The target is a ribonuclease A-domain-containing protein from Cyprinodontoidei.

Target sequence: ERYNKFKVQHIDKKMTVQKCTAVIKQKNIYGKDNGCKATNTFILADPNEVKSICEGEGDYLHKSHLTKSKRQFSVVVCTQTKGARKPRCEYEGKLHRNRFVLVQCSGVPVQYAENILVFVGLSFGL

Starting antibody Fv, numbered sequentially along each chain: VH: EVQLVQSGAEVKKPGASVKVSCKASGYTFTFYSIHWVRQAPGQGLEWIGGIFPHTGRTFYRRKFQGRVTMTADTSTSTVYMELSSLRSEDTAVYYCARVPSNGTKFDYWGQGTLVTVSS VL: DVQVTQSPSSLSASVGDRVTITCRSSESNDDIFSESHMSWYLHKPGKAPQLLIYEDSNRASGVPDRFSGSGSGTDFTLTISSLQPEDFATYYCQQYYSNRATFGQGTKVEIK

In silico complex, binder last:
């Protein structure tokens, strides 16, 4: 169920930058008390490819408690532009290619409302 | 209570195979990988490999590639390590240990299984 | 394969002494955020190894305060601040990365 929420919120092979507002509304993606999430990222891949990050296709980083994918993905980052609460949240999308992703691999459930969070991979040209 | 209980001691001749079991209890079996480590007499600890029980994905030290096979049975929460083409230098105590799938620590270990290879 | 070199191979010490054991990893993990994942284990004959320190410096549950781990990059140290009778054993460092582990050769700590 926690993976199922992660999958709904962060995996969508057919996601595009133009769909951010519509998909976030359709999938009911909101934060605490139906507030708008500032950012929601969609990984453009099949769910099994993303799940495998926690099954040997990722490298654990103990300082952040995140697992970095070994392979790269395309992602759509939806960033809020308007609204404070459901249903008035509006988003602008950006596509990023060839990104490593950072995920929390849960052998243990996270107890807060944002329990399975996915972050866009880092650019190594920092 | 977390426990890893291994099968009993084995005596084998050179060229044979041995299969050691490691039965887990007291935790969510599929959230941890299981790794095998051995210690030959007078020697240090040597990592052999590991397995992710929920997928069966394995990672072996190159030295053992081709001679070791690890499998998991999630219905019995048991991991097996089979080592083939045994030699006298494979005489050792073999341990299983668990590692969190989102971590790096070998926090619980089995009691060890002595495998003796002699003519 | 990564190699981990541990020193000394053995030492003799008295109860109350400060004991220091070092580990050096043969490989840099620069392309993977330079995390070492160094751990330390205690091993006594006839018993399973026992985790002391993980993720470079974190003490495992139930491990006394006299044990500490430190280090960065390729060089790591286990310190026992005041050696106790139950502490003579063989100590192993271990690097874990990308689902693979490498143990050092071990350090046997003997009481004088």
């Amino acid at each position: 169920e926690r993976y199922n929420k992660f999958k709904v919120q962060h995996i969508d092979k057919k996601m595009t930058v133009q769909k951010c507002t519509a998909v976030i509304k359709q999938k009911n993606i909101y934060g605490k008390d139906n507030g708008c999430k500032a950012t929601n990222t969609f990984i453009l891949a099949d769910p099994n490819e993303v799940k495998s990050i926690c099954e040997g296709e990722g490298d654990y980083l103990h300082k952040s408690h995140l697992t970095k994918s070994k392979r790269q993905f395309s992602v759509v980052v939806c960033t809020q532009t308007k609204g404070a609460r459901k249903p008035r949240c509006e988003y602008e999308g950006k596509l990023h290619r060839n990104r490593f992703v950072l995920v929390q691999c849960s052998g243990v459930p996270v107890q807060y409302a944002e329990n399975i969070l996915v972050f866009v991979g880092l650019s190594f040209g920092l | 209570e977390v426990q890893l209980v291994q099968s009993g001691a084995e005596v084998k001749k050179p060229g044979a195979s041995v299969k050691v079991s490691c039965k887990a209890s007291g935790y969510t079996f599929t959230f941890y990988s299981i790794h095998w480590v051995r210690q030959a007499p007078g020697q240090g600890l040597e990592w052999i490999g590991g397995i992710f029980p929920h997928t069966g994905r394995t990672f072996y030290r190159r030295k053992f590639q081709g001679r070791v096979t690890m499998t998991a049975d999630t219905s019995t929460s048991t991991v097996y390590m089979e080592l083939s083409s045994l030699r006298s230098e494979d005489t050792a105590v073999y341990y299983c240990a668990r590692v969190p799938s989102n971590g790096t620590k070998f926090d619980y270990w089995g009691q060890g299984t002595l495998v003796t290879v002699s003519s | 394969d990564v190699q981990v070199t541990q020193s000394p191979s053995s030492l003799s010490a008295s109860v109350g002494d400060r004991v220091t054991i070092t580990c050096r990893s043969s490989e840099s993990n620069d392309d993977i955020f330079s995390e070492s994942h160094m751990s330390w284990y205690l091993h006594k004959p006839g018993k399973a190894p026992q985790l002391l320190i993980y993720e470079d410096s974190n003490r495992a549950s139930g491990v006394p305060d006299r044990f500490s781990g430190s280090g960065s990059g390729t060089d790591f140290t286990l310190t026992i601040s005041s050696l106790q009778p139950e502490d003579f054993a063989t100590y192993y460092c271990q690097q874990y990365y990308s689902n693979r582990a490498t143990f050092g050769q071990g350090t046997k700590v003997e009481i004088k």

All structures and outcomes here come from computer prediction, and none has been measured in an experiment.

The first mutant, H:S101→D in CDR-H3, is expected to be a far weaker binder than the starting design (H: and L: mark the heavy and light chains, and target residues have no prefix). The serine only grazes target C54, yet with aspartate the antibody has no reliably predicted position on the target. The site may be too confined for a carboxylate, which is costly to remove from water.

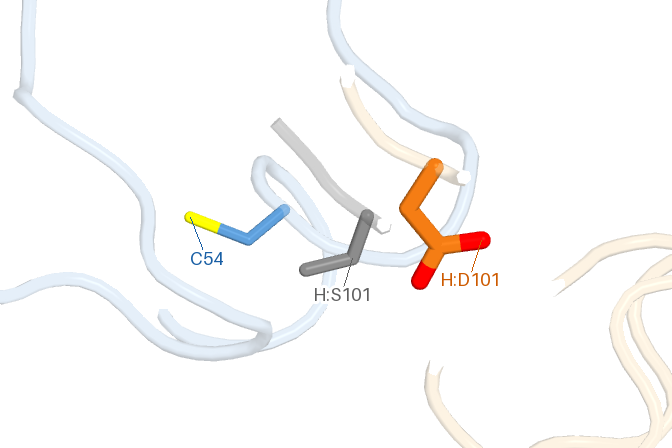
H:S101→D is shown near C54, with the old side chain in gray, the new one in orange and the target in blue. Here and below, any dashes link polar atoms that lie close in one sampled model; only those that persist from model to model count as bonds in the text.

H:S101→R, which brings the opposite charge, is also predicted to be very harmful. Again a faint contact with C54 gives way to an uncertain binding mode. Since both charges fare badly, the likely preference is for a small, neutral residue, and serine stays.

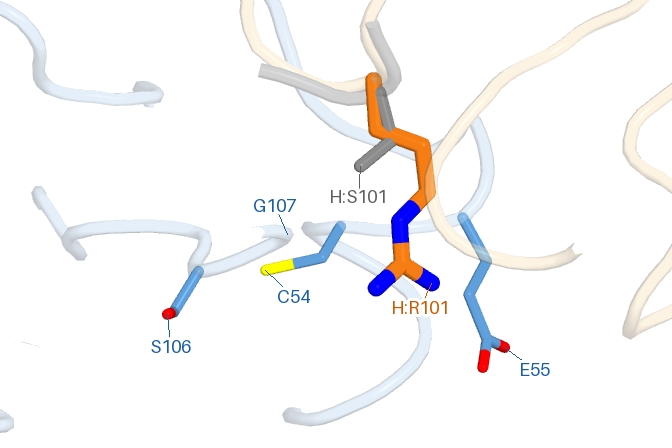
H:S101→R is overlaid on the earlier design's pose, with target C54, E55, S106 and G107.

At the neighboring position, H:N102→T is expected to give a much weaker binder. The asparagine lies against target Y60 and hydrogen-bonds to it through its own backbone, whereas the mutant cannot be placed with confidence. Threonine has the same backbone atoms, so its branched side chain may disturb the packing or the shape of the loop.

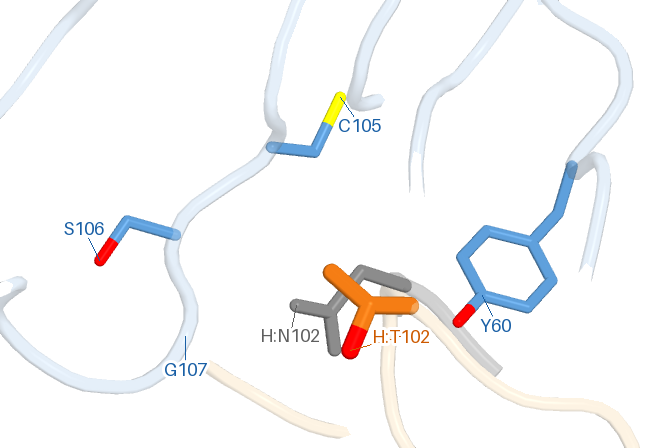
H:N102→T is overlaid on the earlier design's pose, with target Y60, C105, S106 and G107.

H:N102→W is predicted to be harmful too, though less severely. Tryptophan could in principle stack on Y60, but no dependable arrangement replaces the asparagine's contacts. With both a compact and a bulky replacement disfavored, the site seems to suit asparagine's particular shape and polarity.

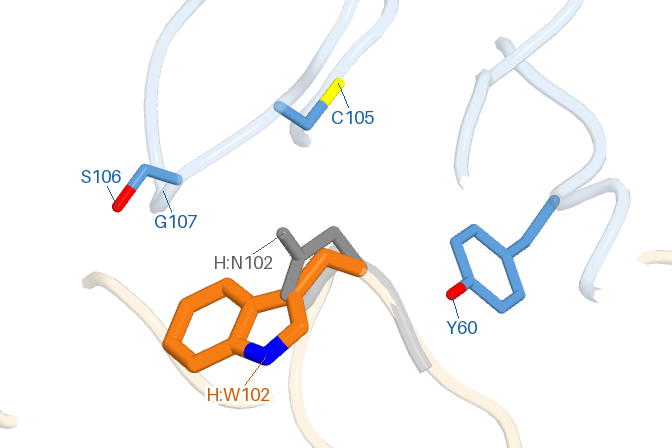
H:N102→W appears with target Y60, C105, S106 and G107.

The mutant H:G103→N is expected to be a weaker binder than the starting design. Glycine makes only glancing contact with Y60, too little to explain why the modelled complex becomes uncertain with asparagine. The loop may need a backbone conformation that glycine adopts most easily.

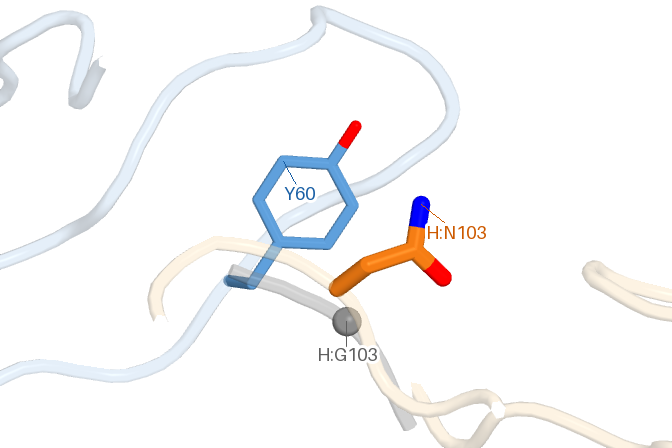
H:G103→N is shown beside target Y60.

In CDR-L1, L:E35→P is predicted to be helpful. Glutamate rests against target L61, H62 and K63, with hydrogen bonds to the H62 side chain and the backbone of H62 and K63. Proline gives these up and sits against D59. Elsewhere, hydrogen bonds form from L:D56 to H62 and from H:T55 to the backbone of target E55, while those from H:R57 to the E55 backbone and from L:N99 to the G56 backbone disappear. Proline restricts its own backbone and may settle the loop in a way that improves the wider fit. This mutant becomes the best design so far.

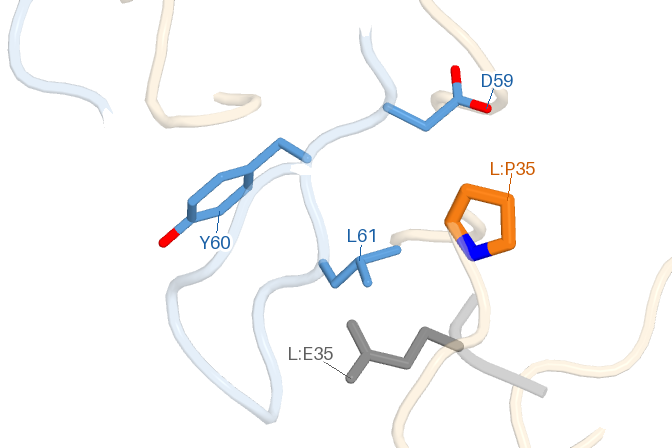
L:E35→P is shown with target D59, Y60 and L61, the old binder overlaid on the new pose.

Made in that design, H:T55→S in CDR-H2 is predicted to be harmless, with no clear benefit. Serine retains the hydroxyl and the hydrogen bond to the E55 backbone but loses threonine's packing against E55, while H:R57 gains a bond to the G56 backbone. These small changes may offset each other, and threonine is kept.

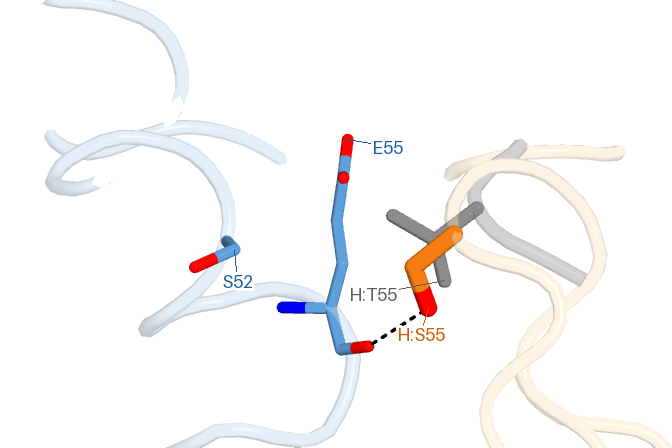
H:T55→S appears with target S52 and E55.

One position earlier, H:H54→S is expected to give a stronger binder. Histidine and serine both touch target E55 and hydrogen-bond to it, so the contacts do not explain the gain. Perhaps a small hydroxyl meets the glutamate more easily than a ring does. The substitution is carried forward with L:E35→P.

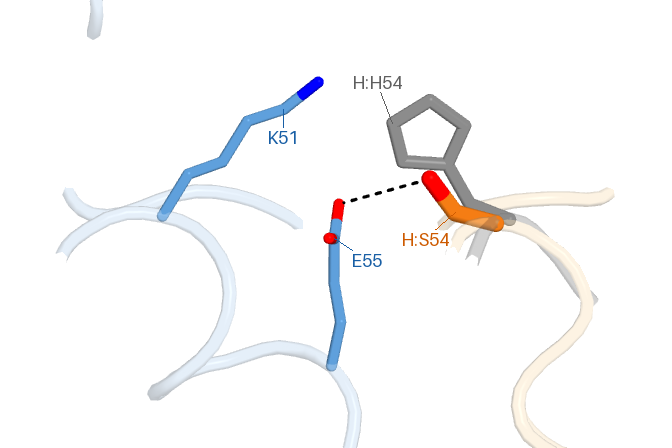
H:H54→S is shown with target K51 and E55.

In CDR-H1, H:F31→Q is predicted to be harmful. The phenyl ring lies against target S106 and G107, which glutamine hardly reaches. Because glycine leaves the target's backbone exposed, a flat ring probably covers this patch better than a flexible polar chain. A new hydrogen bond from H:N102 to the C105 backbone does not make up the difference.

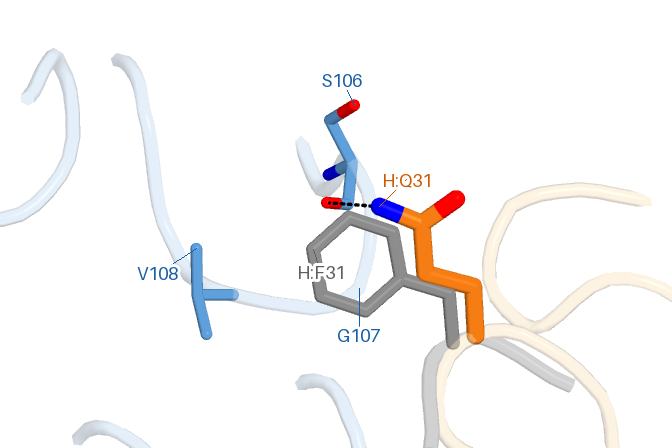
H:F31→Q appears with target S106, G107 and V108.

With L:H37→S in CDR-L1, the antibody is expected to be a stronger binder. Histidine contacts target Y60, L61 and H62, hydrogen-bonding to H62 and to the Y60 backbone, whereas serine simply rests against H62. Nearby, L:F33 gains contact with F124 and the L:S36 backbone bonds to H62, although L:P35 leaves D59. The smaller residue may let the rest of the loop fit better, which would outweigh its own lost bonds. It joins the best design so far.

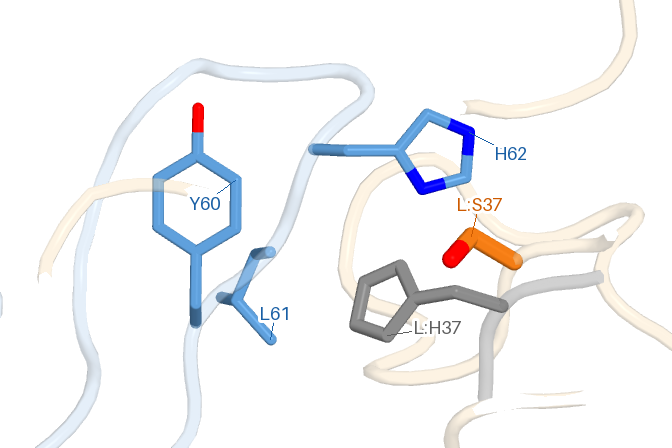
L:H37→S is shown with target Y60, L61 and H62.

H:F52→N in CDR-H2 is predicted to be very harmful. Phenylalanine covers target E55 and G56, while asparagine contacts only G56 and bonds to its backbone. The neighbors rearrange: H:S54 loses its packing against E55 and takes over the bond to that residue's backbone from H:T55, which shifts from S52 to E57. L:N29 also gains a hydrogen bond to K63. The new polar contacts appear to be a poor exchange for a broad ring over this target loop.

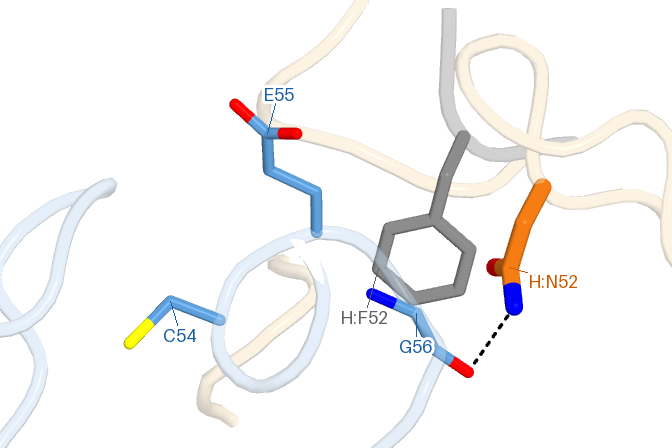
H:F52→N appears with target C54, E55 and G56.

Enlarging a CDR-L1 ring with L:F33→W leaves predicted binding about the same. Phenylalanine touches target L61, F124 and L126, while tryptophan keeps L61 and otherwise meets L102, I116, F119 and L122. Either ring finds hydrophobic partners, which suggests an accommodating surface where extra bulk adds little. Phenylalanine stays.

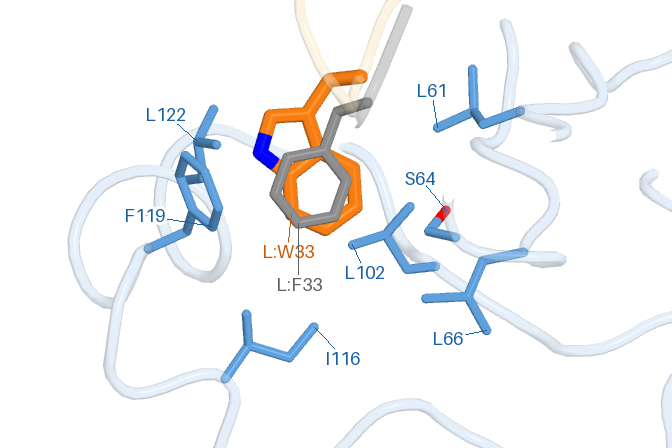
L:F33→W is shown among target L61, S64, L66, L102, I116, F119 and L122.

L:S37→A is predicted to be harmless but is not adopted. Alanine rests against H62 as serine does, although L:F33 loses contact with F124. The hydroxyl thus seems dispensable, and serine's advantage over histidine probably lies in its size.

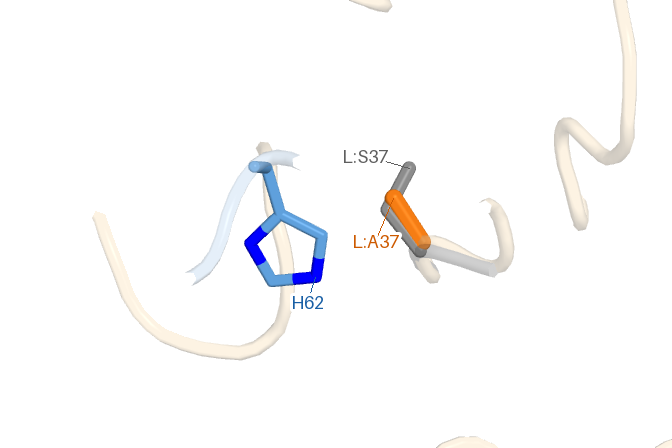
L:S37→A appears beside target H62.

Back in CDR-H1, H:F31→L is expected to give a weaker binder. Leucine keeps phenylalanine's contact with target G107 but not the one with S106. H:N102 gains packing against Y60 and a bond to the C105 backbone, while H:S54, H:T55 and H:F59 lose their packing against E55, S52 and G56, respectively. Since leucine and glutamine both fall short, the ring's size and flatness probably matter more than hydrophobicity alone.

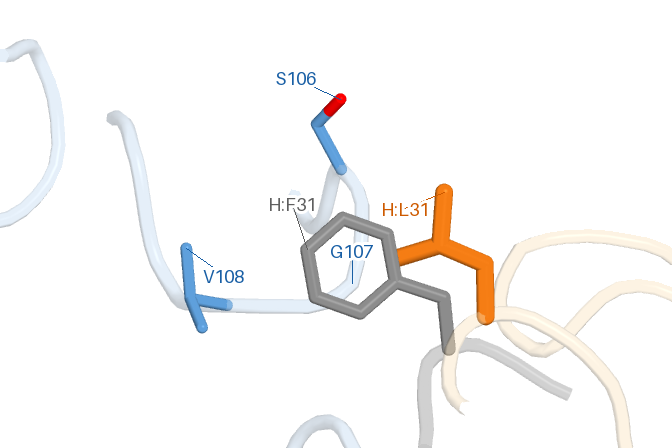
H:F31→L is shown with target S106, G107 and V108.

The mutant L:S36→N is expected to be neither a stronger nor a weaker binder. Both residues hydrogen-bond to H62 through their own backbone, which plausibly explains why this CDR-L1 exchange matters so little. Serine is retained.

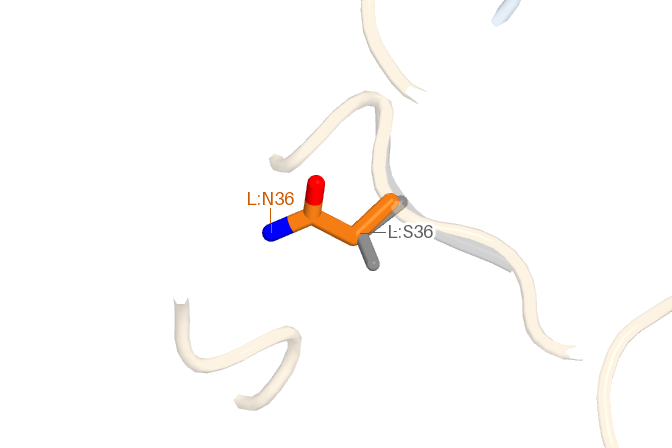
L:S36→N is shown with no target residue near enough to be drawn.

In CDR-H2, H:F59→L is predicted to be harmful. The ring spans target G56 and K70, whereas leucine makes no consistent contact. H:T55 also leaves S52, and L:N99 trades its hydrogen bond to K70 for one to the G58 backbone. New packing of H:R57 against E57 and of L:P35 against D59 does not compensate, so the reach of the ring probably matters.

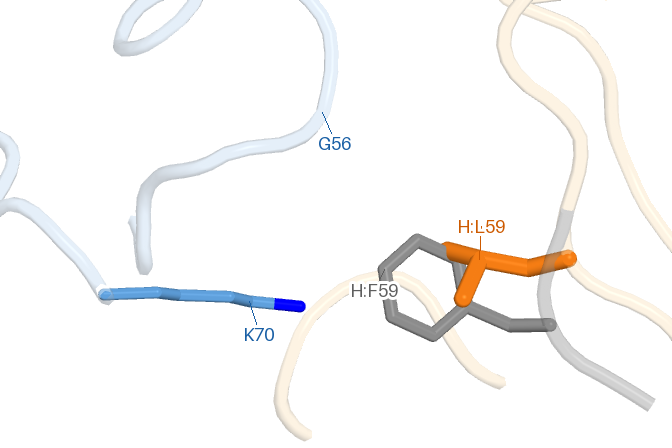
H:F59→L appears with target G56 and K70.

The best design overall combines L:E35→P, H:H54→S and L:H37→S. Its interface is modelled with confidence, and it is expected to be a far stronger binder than the starting design.

Final sequence: VH: EVQLVQSGAEVKKPGASVKVSCKASGYTFTFYSIHWVRQAPGQGLEWIGGIFPSTGRTFYRRKFQGRVTMTADTSTSTVYMELSSLRSEDTAVYYCARVPSNGTKFDYWGQGTLVTVSS VL: DVQVTQSPSSLSASVGDRVTITCRSSESNDDIFSPSSMSWYLHKPGKAPQLLIYEDSNRASGVPDRFSGSGSGTDFTLTISSLQPEDFATYYCQQYYSNRATFGQGTKVEIK

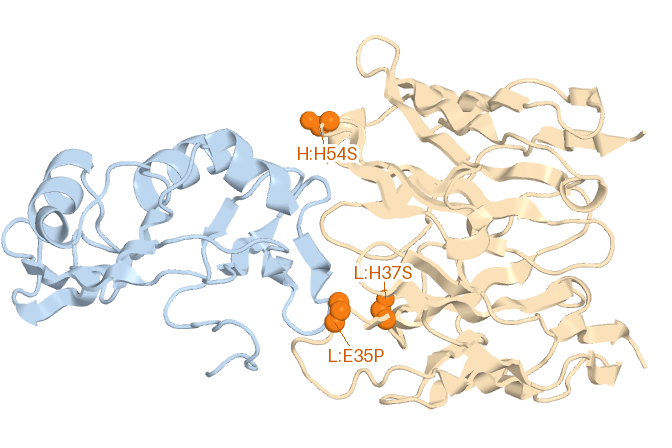
The whole final complex is shown with the target in pale blue, the antibody in pale orange and the substituted side chains as orange spheres.

Against this target, the predictions favor aromatic rings over the glycine-containing loops: H:F31 on S106 and G107, H:F52 on E55 and G56, and H:F59 on G56 and K70. At L:33, either phenylalanine or tryptophan suits the hydrophobic surface around L61. Small side chains are preferred to histidine at H:54, beside target E55, and at L:37, beside H62, while proline is preferred to glutamate at L:35. Polar contacts complete the modelled interface, including a salt bridge from H:R57 to E57 and hydrogen bonds from L:D56 to H62 and from L:S98 to D59 and K70, though no mutant tests these.

The predictions also favor leaving H:S101, H:N102 and H:G103 in place, however modest their contacts look. They argue against either charge at H:101, threonine or tryptophan at H:102, asparagine at H:103, and exchanging the heavy chain's contacting rings for smaller aliphatic or polar side chains.